Designing a minibinder against a halobacterial DUF2383 protein

The surface to be covered is a long, mostly helical face of a DUF2383 domain-containing protein from Halobacteria. Alanines, leucines and aromatic rings run down its middle, charged side chains line its edges, and a loop borders one side. The binder, 68 residues long, lays two helices along this face.

The target sequence: MSDADLTDRERDALHEFQLAAEYLQRAYGALLESHHQVGHAMDRMADAEELLRNAGHEELADELRHEHLPAGAIENKWTYEIVEEFRDGFYADLTDYEAAVRDELAAGERHITEKRQRDRLRERADGDADDGVGGTSEE

The starting binder: SRSRFELYQELNRLMAELFRLARQLRDILKNALDDDSGSWRAQAAAVYEQIDQVIEQMQRVMEELDRS

Predicted starting complex, target first:
């Protein structure tokens, strides 16, 4: 489908979808980097808990485990789950929606063109029936 | 400066906020062709700016974590 066949409104909408996809791609990158940082931090804190416990500092190890280690969950979701939902949900949904909009707009243009041609032919036939010789059978 | 725990809590909060912003953007754009007023464009632009701000904050938090 050529951009030259679109109305200004349709062209503007498609450009905004592309811009939105670029912003969501940047957001996905930030989410992925944050997930990796949280994961690395949790690995280091788990190592520290084990060292404290093995050294006999059970209260400090318990404090680390219960107050500091659970940072990897958001709204009962782990950071990897958030990354996966973003990638497979919102980002995929937006790109699929953009494709569907393009297809609908192209289909709409074809239907409008065919309808206009049919309406023009129908108007000509009705005028001919109004002006033509009588006696045509019905239906 | 904030403790490492506070930084991870902030990073988690920022990830949740980015998730909500992505949802808002999806919803705005799904209704874009049905909105003759064109107000969806301003709404989307506002979300774009918020996404930029959140990404910058996430980057700053991660930089601070690297130094701590």
């Amino acid at each position: 489908m050529s951009d030259a066949d679109l109305t200004d409104r349709e062209r503007d909408a498609l450009h905004e979808f592309q811009l939105a996809a670029e912003y969501l791609q940047r957001a996905y990158g930030a989410l992925l980097e944050s997930h990796h940082q949280v994961g690395h931090a949790m690995d280091r804190m788990a190592d520290a808990e084990e060292l404290l416990r093995n050294a006999g500092h059970e209260e400090l190890a318990d404090e680390l485990r219960h107050e500091h280690l659970p940072a990897g969950a958001i709204e009962n979701k782990w950071t990897y789950e958030i990354v996966e939902e973003f990638r497979d949900g919102f980002y995929a949904d937006l790109t699929d929606y953009e494709a569907a909009v393009r297809d609908e707009l192209a289909a709409g243009e074809r239907h409008i063109t065919e309808k206009r041609q049919r309406d023009r032919l129908r108007e000509r036939a009705d005028g001919d029936a109004d002006d033509g010789v009588g006696g045509t059978s019905e239906e | 400066s904030r403790s490492r725990f506070e930084l991870y809590q902030e990073l988690n909060r920022l990830m949740a906020e980015l998730f909500r912003l992505a949802r808002q953007l999806r919803d705005i754009l799904k209704n874009a062709l049905d909105d003759d007023s064109g107000s969806w464009r301003a709404q989307a632009a506002a979300v774009y700016e918020q996404i930029d701000q959140v990404i910058e904050q996430m980057q700053r938090v991660m930089e601070e974590l690297d130094r701590s």

All structures and effects on binding described here come from computational prediction, not from experiment. Each variant is made from the best design so far, the incumbent, and compared with it.

We begin with N12→A/R26→W, both in the binder's first helix. N12 hydrogen-bonds to the backbone of target A71 and touches I74, while binder R26 lies on target F90 and forms a salt bridge with D93. Swapping in the pair is predicted to give a stronger binder, which becomes the incumbent. A12 keeps only target I74, but W26 spreads over target F90, D93, L94 and Y97. Burying an indole in this largely nonpolar patch plausibly outweighs the lost salt bridge, though neither mutation is tested alone.

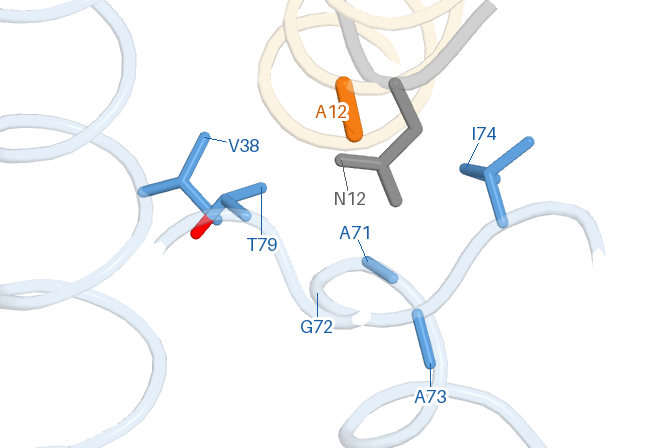
N12→A beside target A71, I74 and T79, with the old side chain in gray, the new one in orange and target residues in blue. In every panel, a dashed line is a polar contact in that particular model; a bond that most other predictions lack is treated as absent in the text.

Y48→M, in the second helix, replaces a ring resting on target L19, A20 and Y23. According to the structural model, it increases binding, and it is carried forward. Methionine touches the same residues, so the contacts alone do not explain the gain; a flexible chain may simply settle here more easily than a ring.

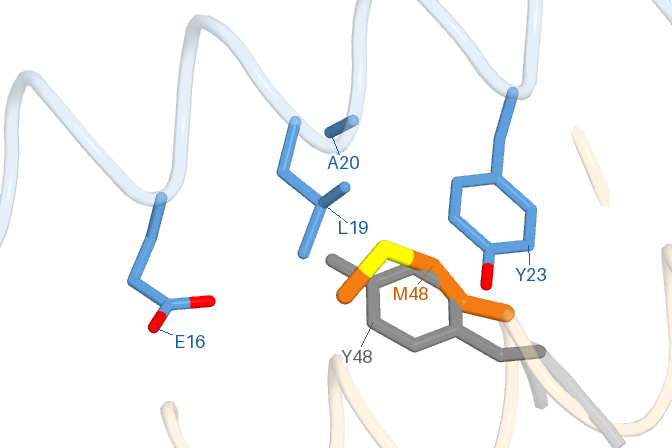
Y48→M among target E16, L19, A20 and Y23.

A12→M/A16→L enlarges two first-helix alanines: A12 only grazes target A71, I74 and T79, and A16 just reaches I74. This variant is a keeper, predicted to bind better. M12 now sits against target V38, A71, G72, I74 and T79, and L16 against target I74, E75 and I82. Together they appear to fill space along the target's loop that the methyl groups leave empty.

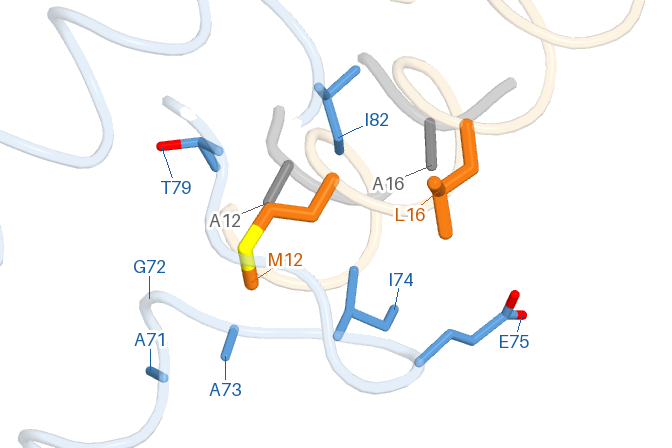
A12→M/A16→L facing target A71 through E75, T79 and I82.

L33→N alters the end of the first helix, where the leucine touches target A13 and its backbone hydrogen-bonds to target R9. In the model, it renders the binder far less sticky, and the incumbent stands. No reliable placement emerges, so there are no new contacts to read. Perhaps this end needs nonpolar bulk, either against the target or to hold the binder's own helices together.

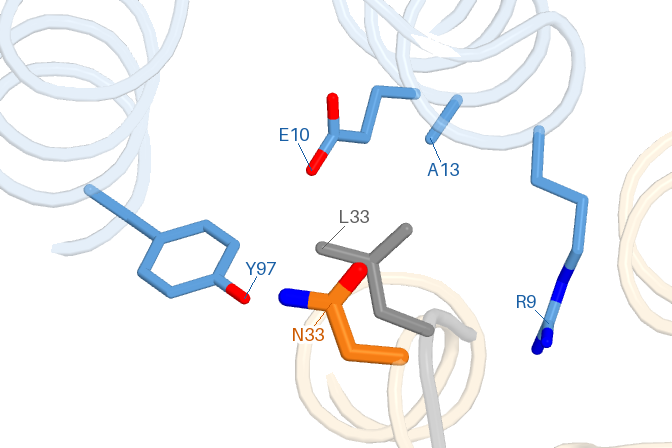
L33→N, superimposed on the incumbent's pose, near target R9, A13 and Y97.

D52→E lengthens a second-helix acid that leans on target Y23 and pairs with target R26. Adding it should make binding about the same, and it is not kept. The glutamate retains the salt bridge but leaves the tyrosine, which suggests that charge matters more here than exact reach.

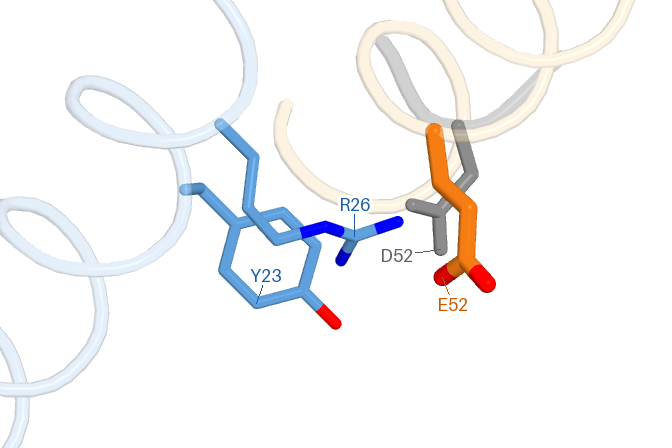
D52→E next to target Y23 and R26.

M62→K puts a charge late in the second helix, where methionine lies against target E33 and Q37. It is expected to leave the complex essentially as stable as before, so M62 stays. Lysine keeps both contacts and adds a salt bridge to target E33. At the edge of an interface, such a pair probably does little more than repay the cost of shedding water.

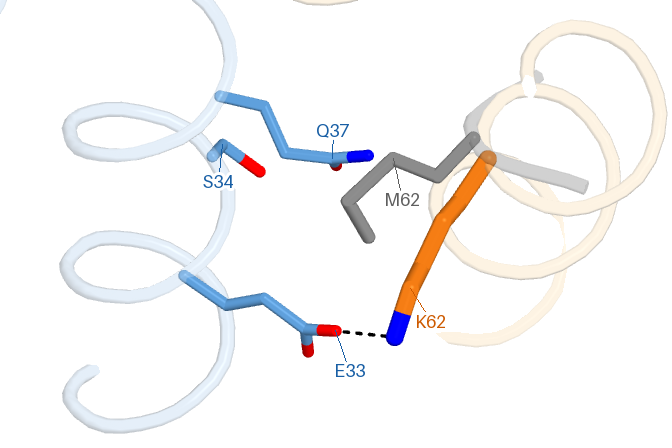
M62→K alongside target E33, S34 and Q37.

F5→N/M15→L changes two first-helix residues: F5 rests on target A71, and M15 lies among target L31, S34, H35 and T79. Swapping these in is predicted to leave a much weaker binder, and both are discarded. N5 merely brushes target H68, while L15 exchanges target H35 and T79 for I74. Losing the ring, branching the side chain at 15, or both could be responsible.

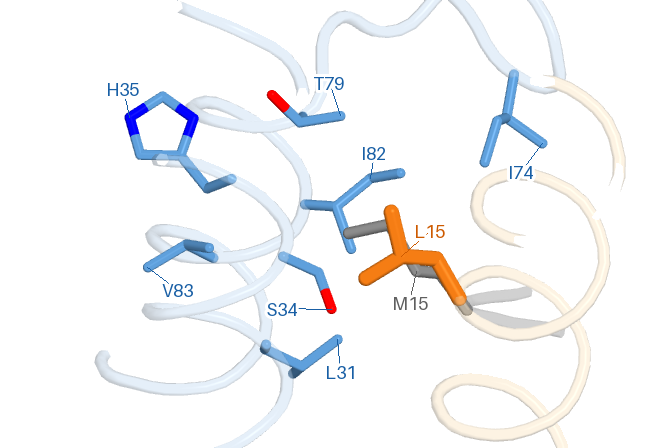
M15→L amid target L31, S34, H35, I74 and T79.

M15→I/F19→L changes that methionine again, along with the ring one turn on, which covers target I82, E85, F86 and F90. According to the model, the pair decreases binding, and the incumbent is retained. I15 meets target L31, S34, I74 and I82, but L19 holds only I82. Lost aromatic packing is a likely cost, although it cannot be separated from the change at 15.

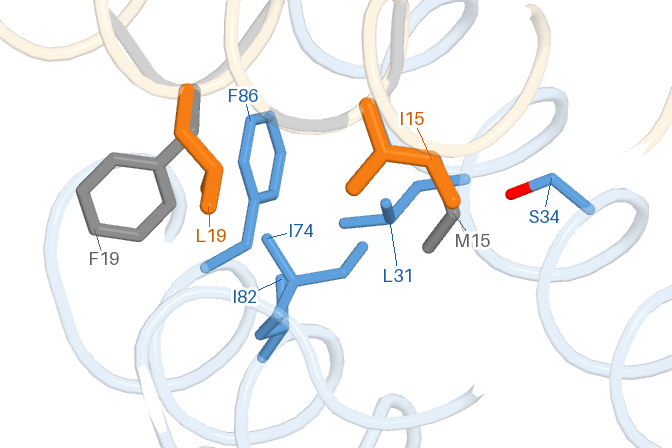
M15→I/F19→L with target L31, S34, I74, I82 and F86, the old binder overlaid on the new pose.

R41→K/I51→F moves to the second helix, where R41 packs and forms a salt bridge with target D12, and I51 scarcely reaches target Y23. This variant is one to drop, with worse predicted binding. The new contacts hardly explain it: K41 keeps the bridge and touches target E16, and F51 engages target Y23, L24 and A27. Elsewhere, binder F5 loses target A71 and binder F19 loses target F86, so the local gains may come at the expense of the first helix's fit.

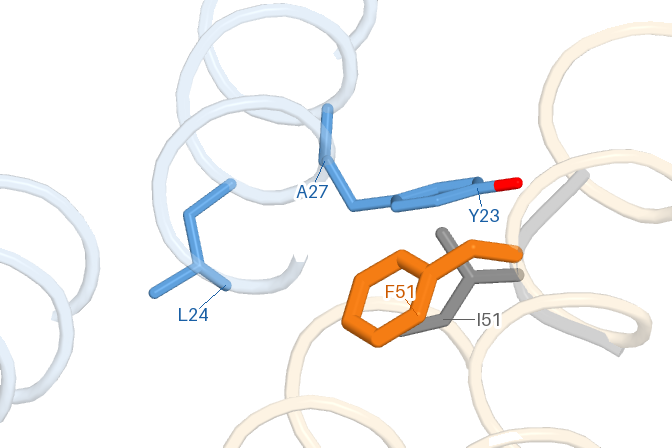
I51→F against target Y23, L24 and A27, the old binder overlaid on the new pose.

A22→V adds two methyl groups in the middle of the first helix, where alanine sits against target F86 and F90. The modelled binder becomes far less sticky, so A22 remains. Valine keeps both rings and even reaches target L24. My reading is that the helix already approaches closely here, and a β-branched residue, which is also a poorer helix former, crowds the fit.

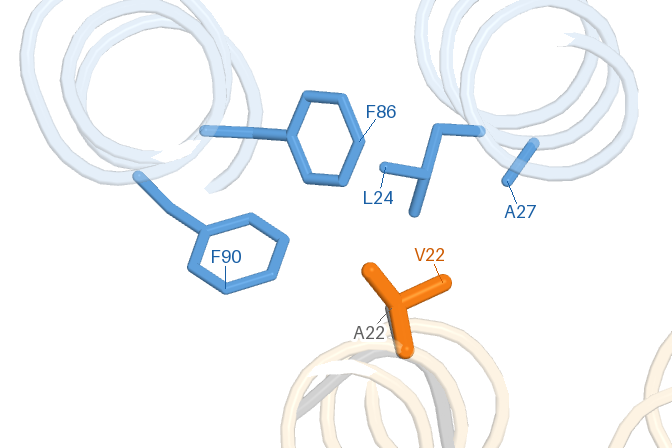
A22→V between target L24, A27, F86 and F90.

M15→F, on its own, puts a ring where methionine contacts target L31, S34, H35 and T79. Adding it should make binding weaker, and it is set aside. F15 loses target H35 and gains I74, I82 and V83, but binder Y8 comes off target V38 and binder L16 off target I82. The rigid ring seems to gain its contacts by disturbing its neighbours.

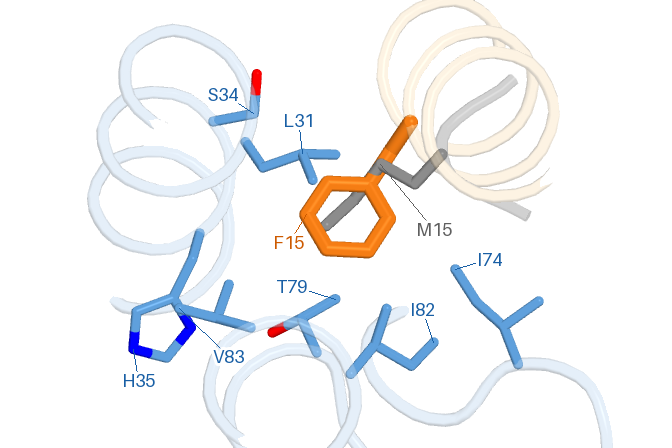
M15→F surrounded by target L31, S34, H35, I74, T79, I82 and V83.

Y8→H/M58→K involves both helices: Y8 in the first lies on target V38 and A41, and M58 in the second on target A30 and L31. The pair is expected to weaken the complex greatly and is not adopted. The model cannot place this binder with confidence. Both mutations offer more polar groups to nonpolar surface, so either might be to blame.

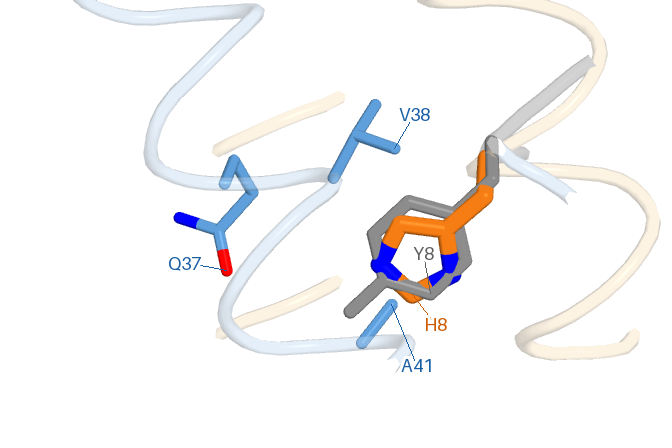
Y8→H near target Q37, V38 and A41.

Y8→M/R23→K replaces the same tyrosine over target V38 and A41, plus a first-helix arginine lying on target F90. Swapping in these two yields a stronger predicted binder, the new incumbent. M8 keeps the old contacts and extends to target M42, M45 and A71, while K23 stays on F90. Nearby, binder R4 settles on target A41 and R44, and binder F5 on target H68. The contacts point to methionine fitting a nonpolar recess, but a contribution from K23 cannot be excluded.

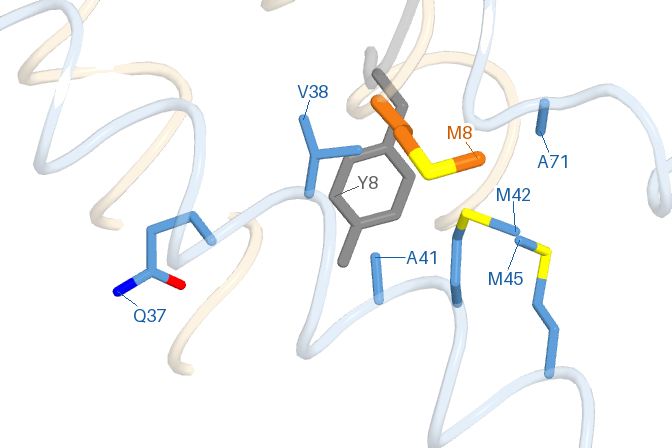
Y8→M with target V38, A41, M42, M45 and A71.

L33→Y/M62→T acts at opposite ends of the interface. In this incumbent L33 only skims target A13, Y97 and V101, and M62 lies along target E33, S34 and Q37. According to the model, binding is largely unaffected, and neither mutation is kept. Y33 grazes target Y97, and T62 retains only Q37. Position 62 again looks tolerant, and tyrosine may supply the nonpolar bulk at 33 that asparagine lacks.

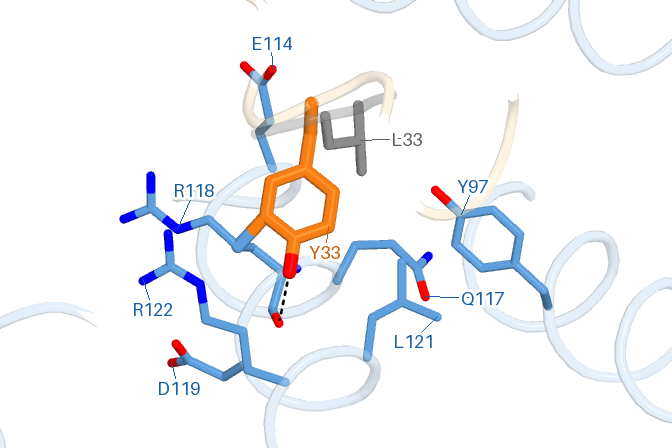
L33→Y shown with target Y97, E114, Q117, R118 and L121.

L25→F enlarges a first-helix residue seated on target A20 and L24. This variant is dropped, as it is predicted to bind worse. The ring finds no new partners, and binder W40 loses target A13. Presumably leucine already fills the available room.

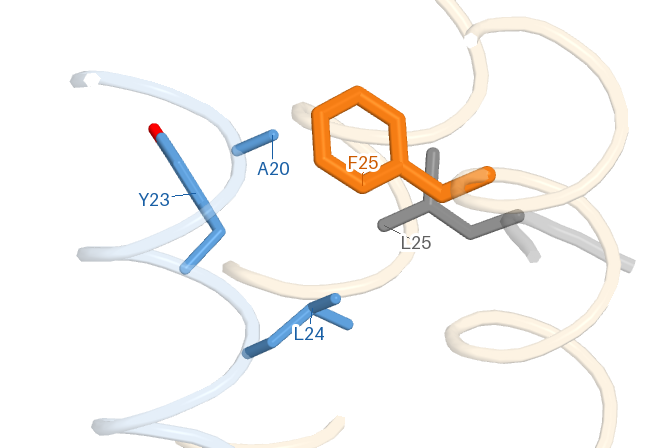
L25→F opposite target A20, Y23 and L24.

F5→W/L18→E stays in the first helix, where F5 touches target H68 and A71, and L18 touches target A27 and L31. The computed result is a far less sticky binder, and the incumbent holds. The binder shifts position, neither new residue keeps a consistent contact, and binder M8, M12 and M48 each lose some packing. A carboxylate facing the nonpolar centre is the obvious suspect, though the bulkier indole may also interfere.

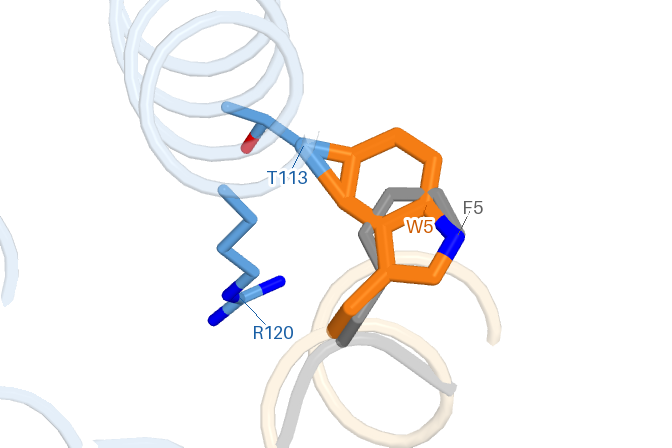
F5→W with target T113 and R120, the old binder overlaid on the new pose.

M48→R brings a charge to the second-helix site over target L19, A20 and Y23. Adding it should make little difference to binding, so M48 is retained. Arginine keeps target L19 and Y23, gives up A20 and forms a salt bridge with E16. Its flexible stem probably stands in for methionine, consistent with this site preferring a pliable chain to the original tyrosine.

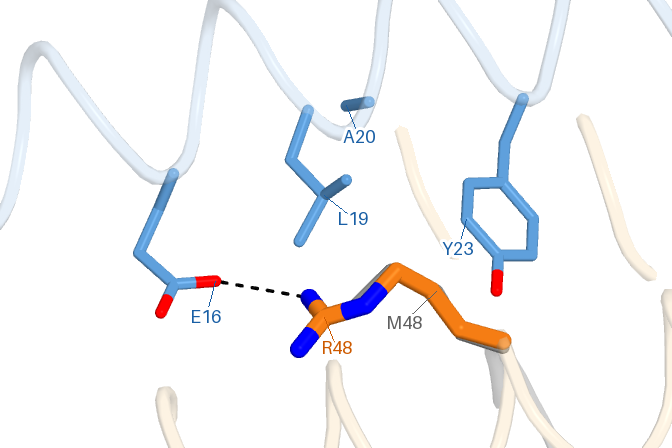
M48→R beside target E16, L19, A20 and Y23.

L33→Q/R41→Y changes both sides of the binder's connecting loop: L33 lightly touches target A13, Y97 and V101, and R41 pairs with target D12. The combination is expected to weaken the complex severely and is rejected. No dependable pose is available to inspect. An amide at 33 recalls the asparagine result, but tyrosine at 41 also cannot form the salt bridge, so the cause stays open.

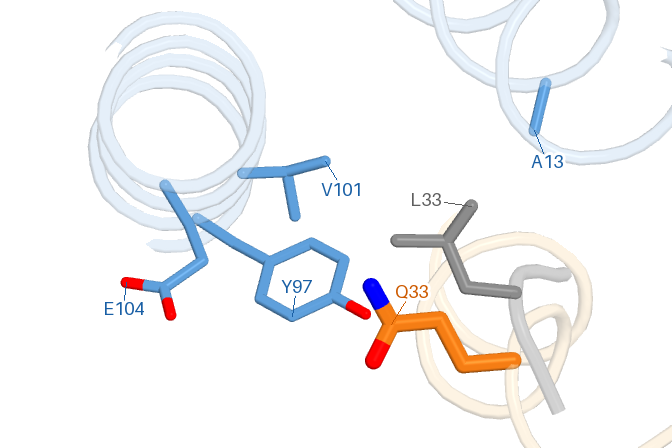
L33→Q near target A13, Y97, V101 and E104.

The best design therefore carries Y8→M/N12→M/A16→L/R23→K/R26→W/Y48→M. It is predicted to bind far better than the starting binder, with a confidently modelled interface.

Its sequence: SRSRFELMQELMRLMLELFRLAKQLWDILKNALDDDSGSWRAQAAAVMEQIDQVIEQMQRVMEELDRS

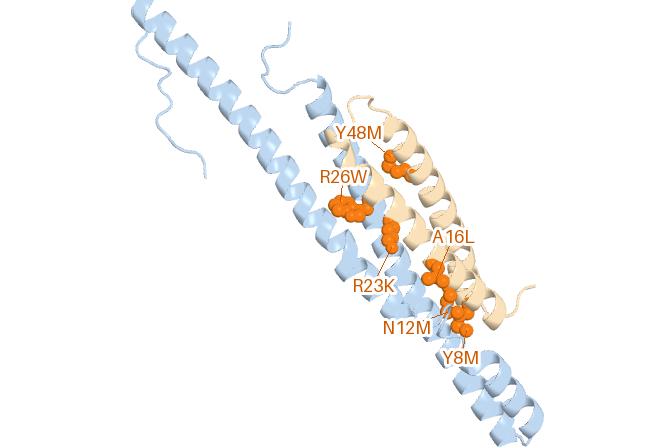
The final complex, with the target in pale blue, the binder in pale orange and the side chains that differ from the start as orange spheres.

What the predictions favor against this target is a continuous nonpolar stripe on the binder's first helix, sized to the surface beneath it. Flexible methionines at 8, 12 and 15, with leucine at 16, suit the region between the target's L31–M45 stretch and its A71–E75 loop. Aromatic residues at binder 19 and 26 cover the target's F86, F90 and Y97, with a small alanine between them at 22 and leucines alongside at 18 and 25. Phenylalanine at binder 5 is worth retaining, although, as for several of these positions, the evidence comes only from paired mutations.

On the second helix, the models favor a long flexible chain at 48 and retain a nonpolar residue at 58, a base at 41 for target D12 and an acid at 52 for target R26. Binder 62 is permissive, and new salt bridges at the rim bring no predicted gain. The changes to avoid in the binder are extra bulk at 15, 22 and 25, polar amides at 33 and, more tentatively, polar or charged groups at 5, 8, 18 and 58.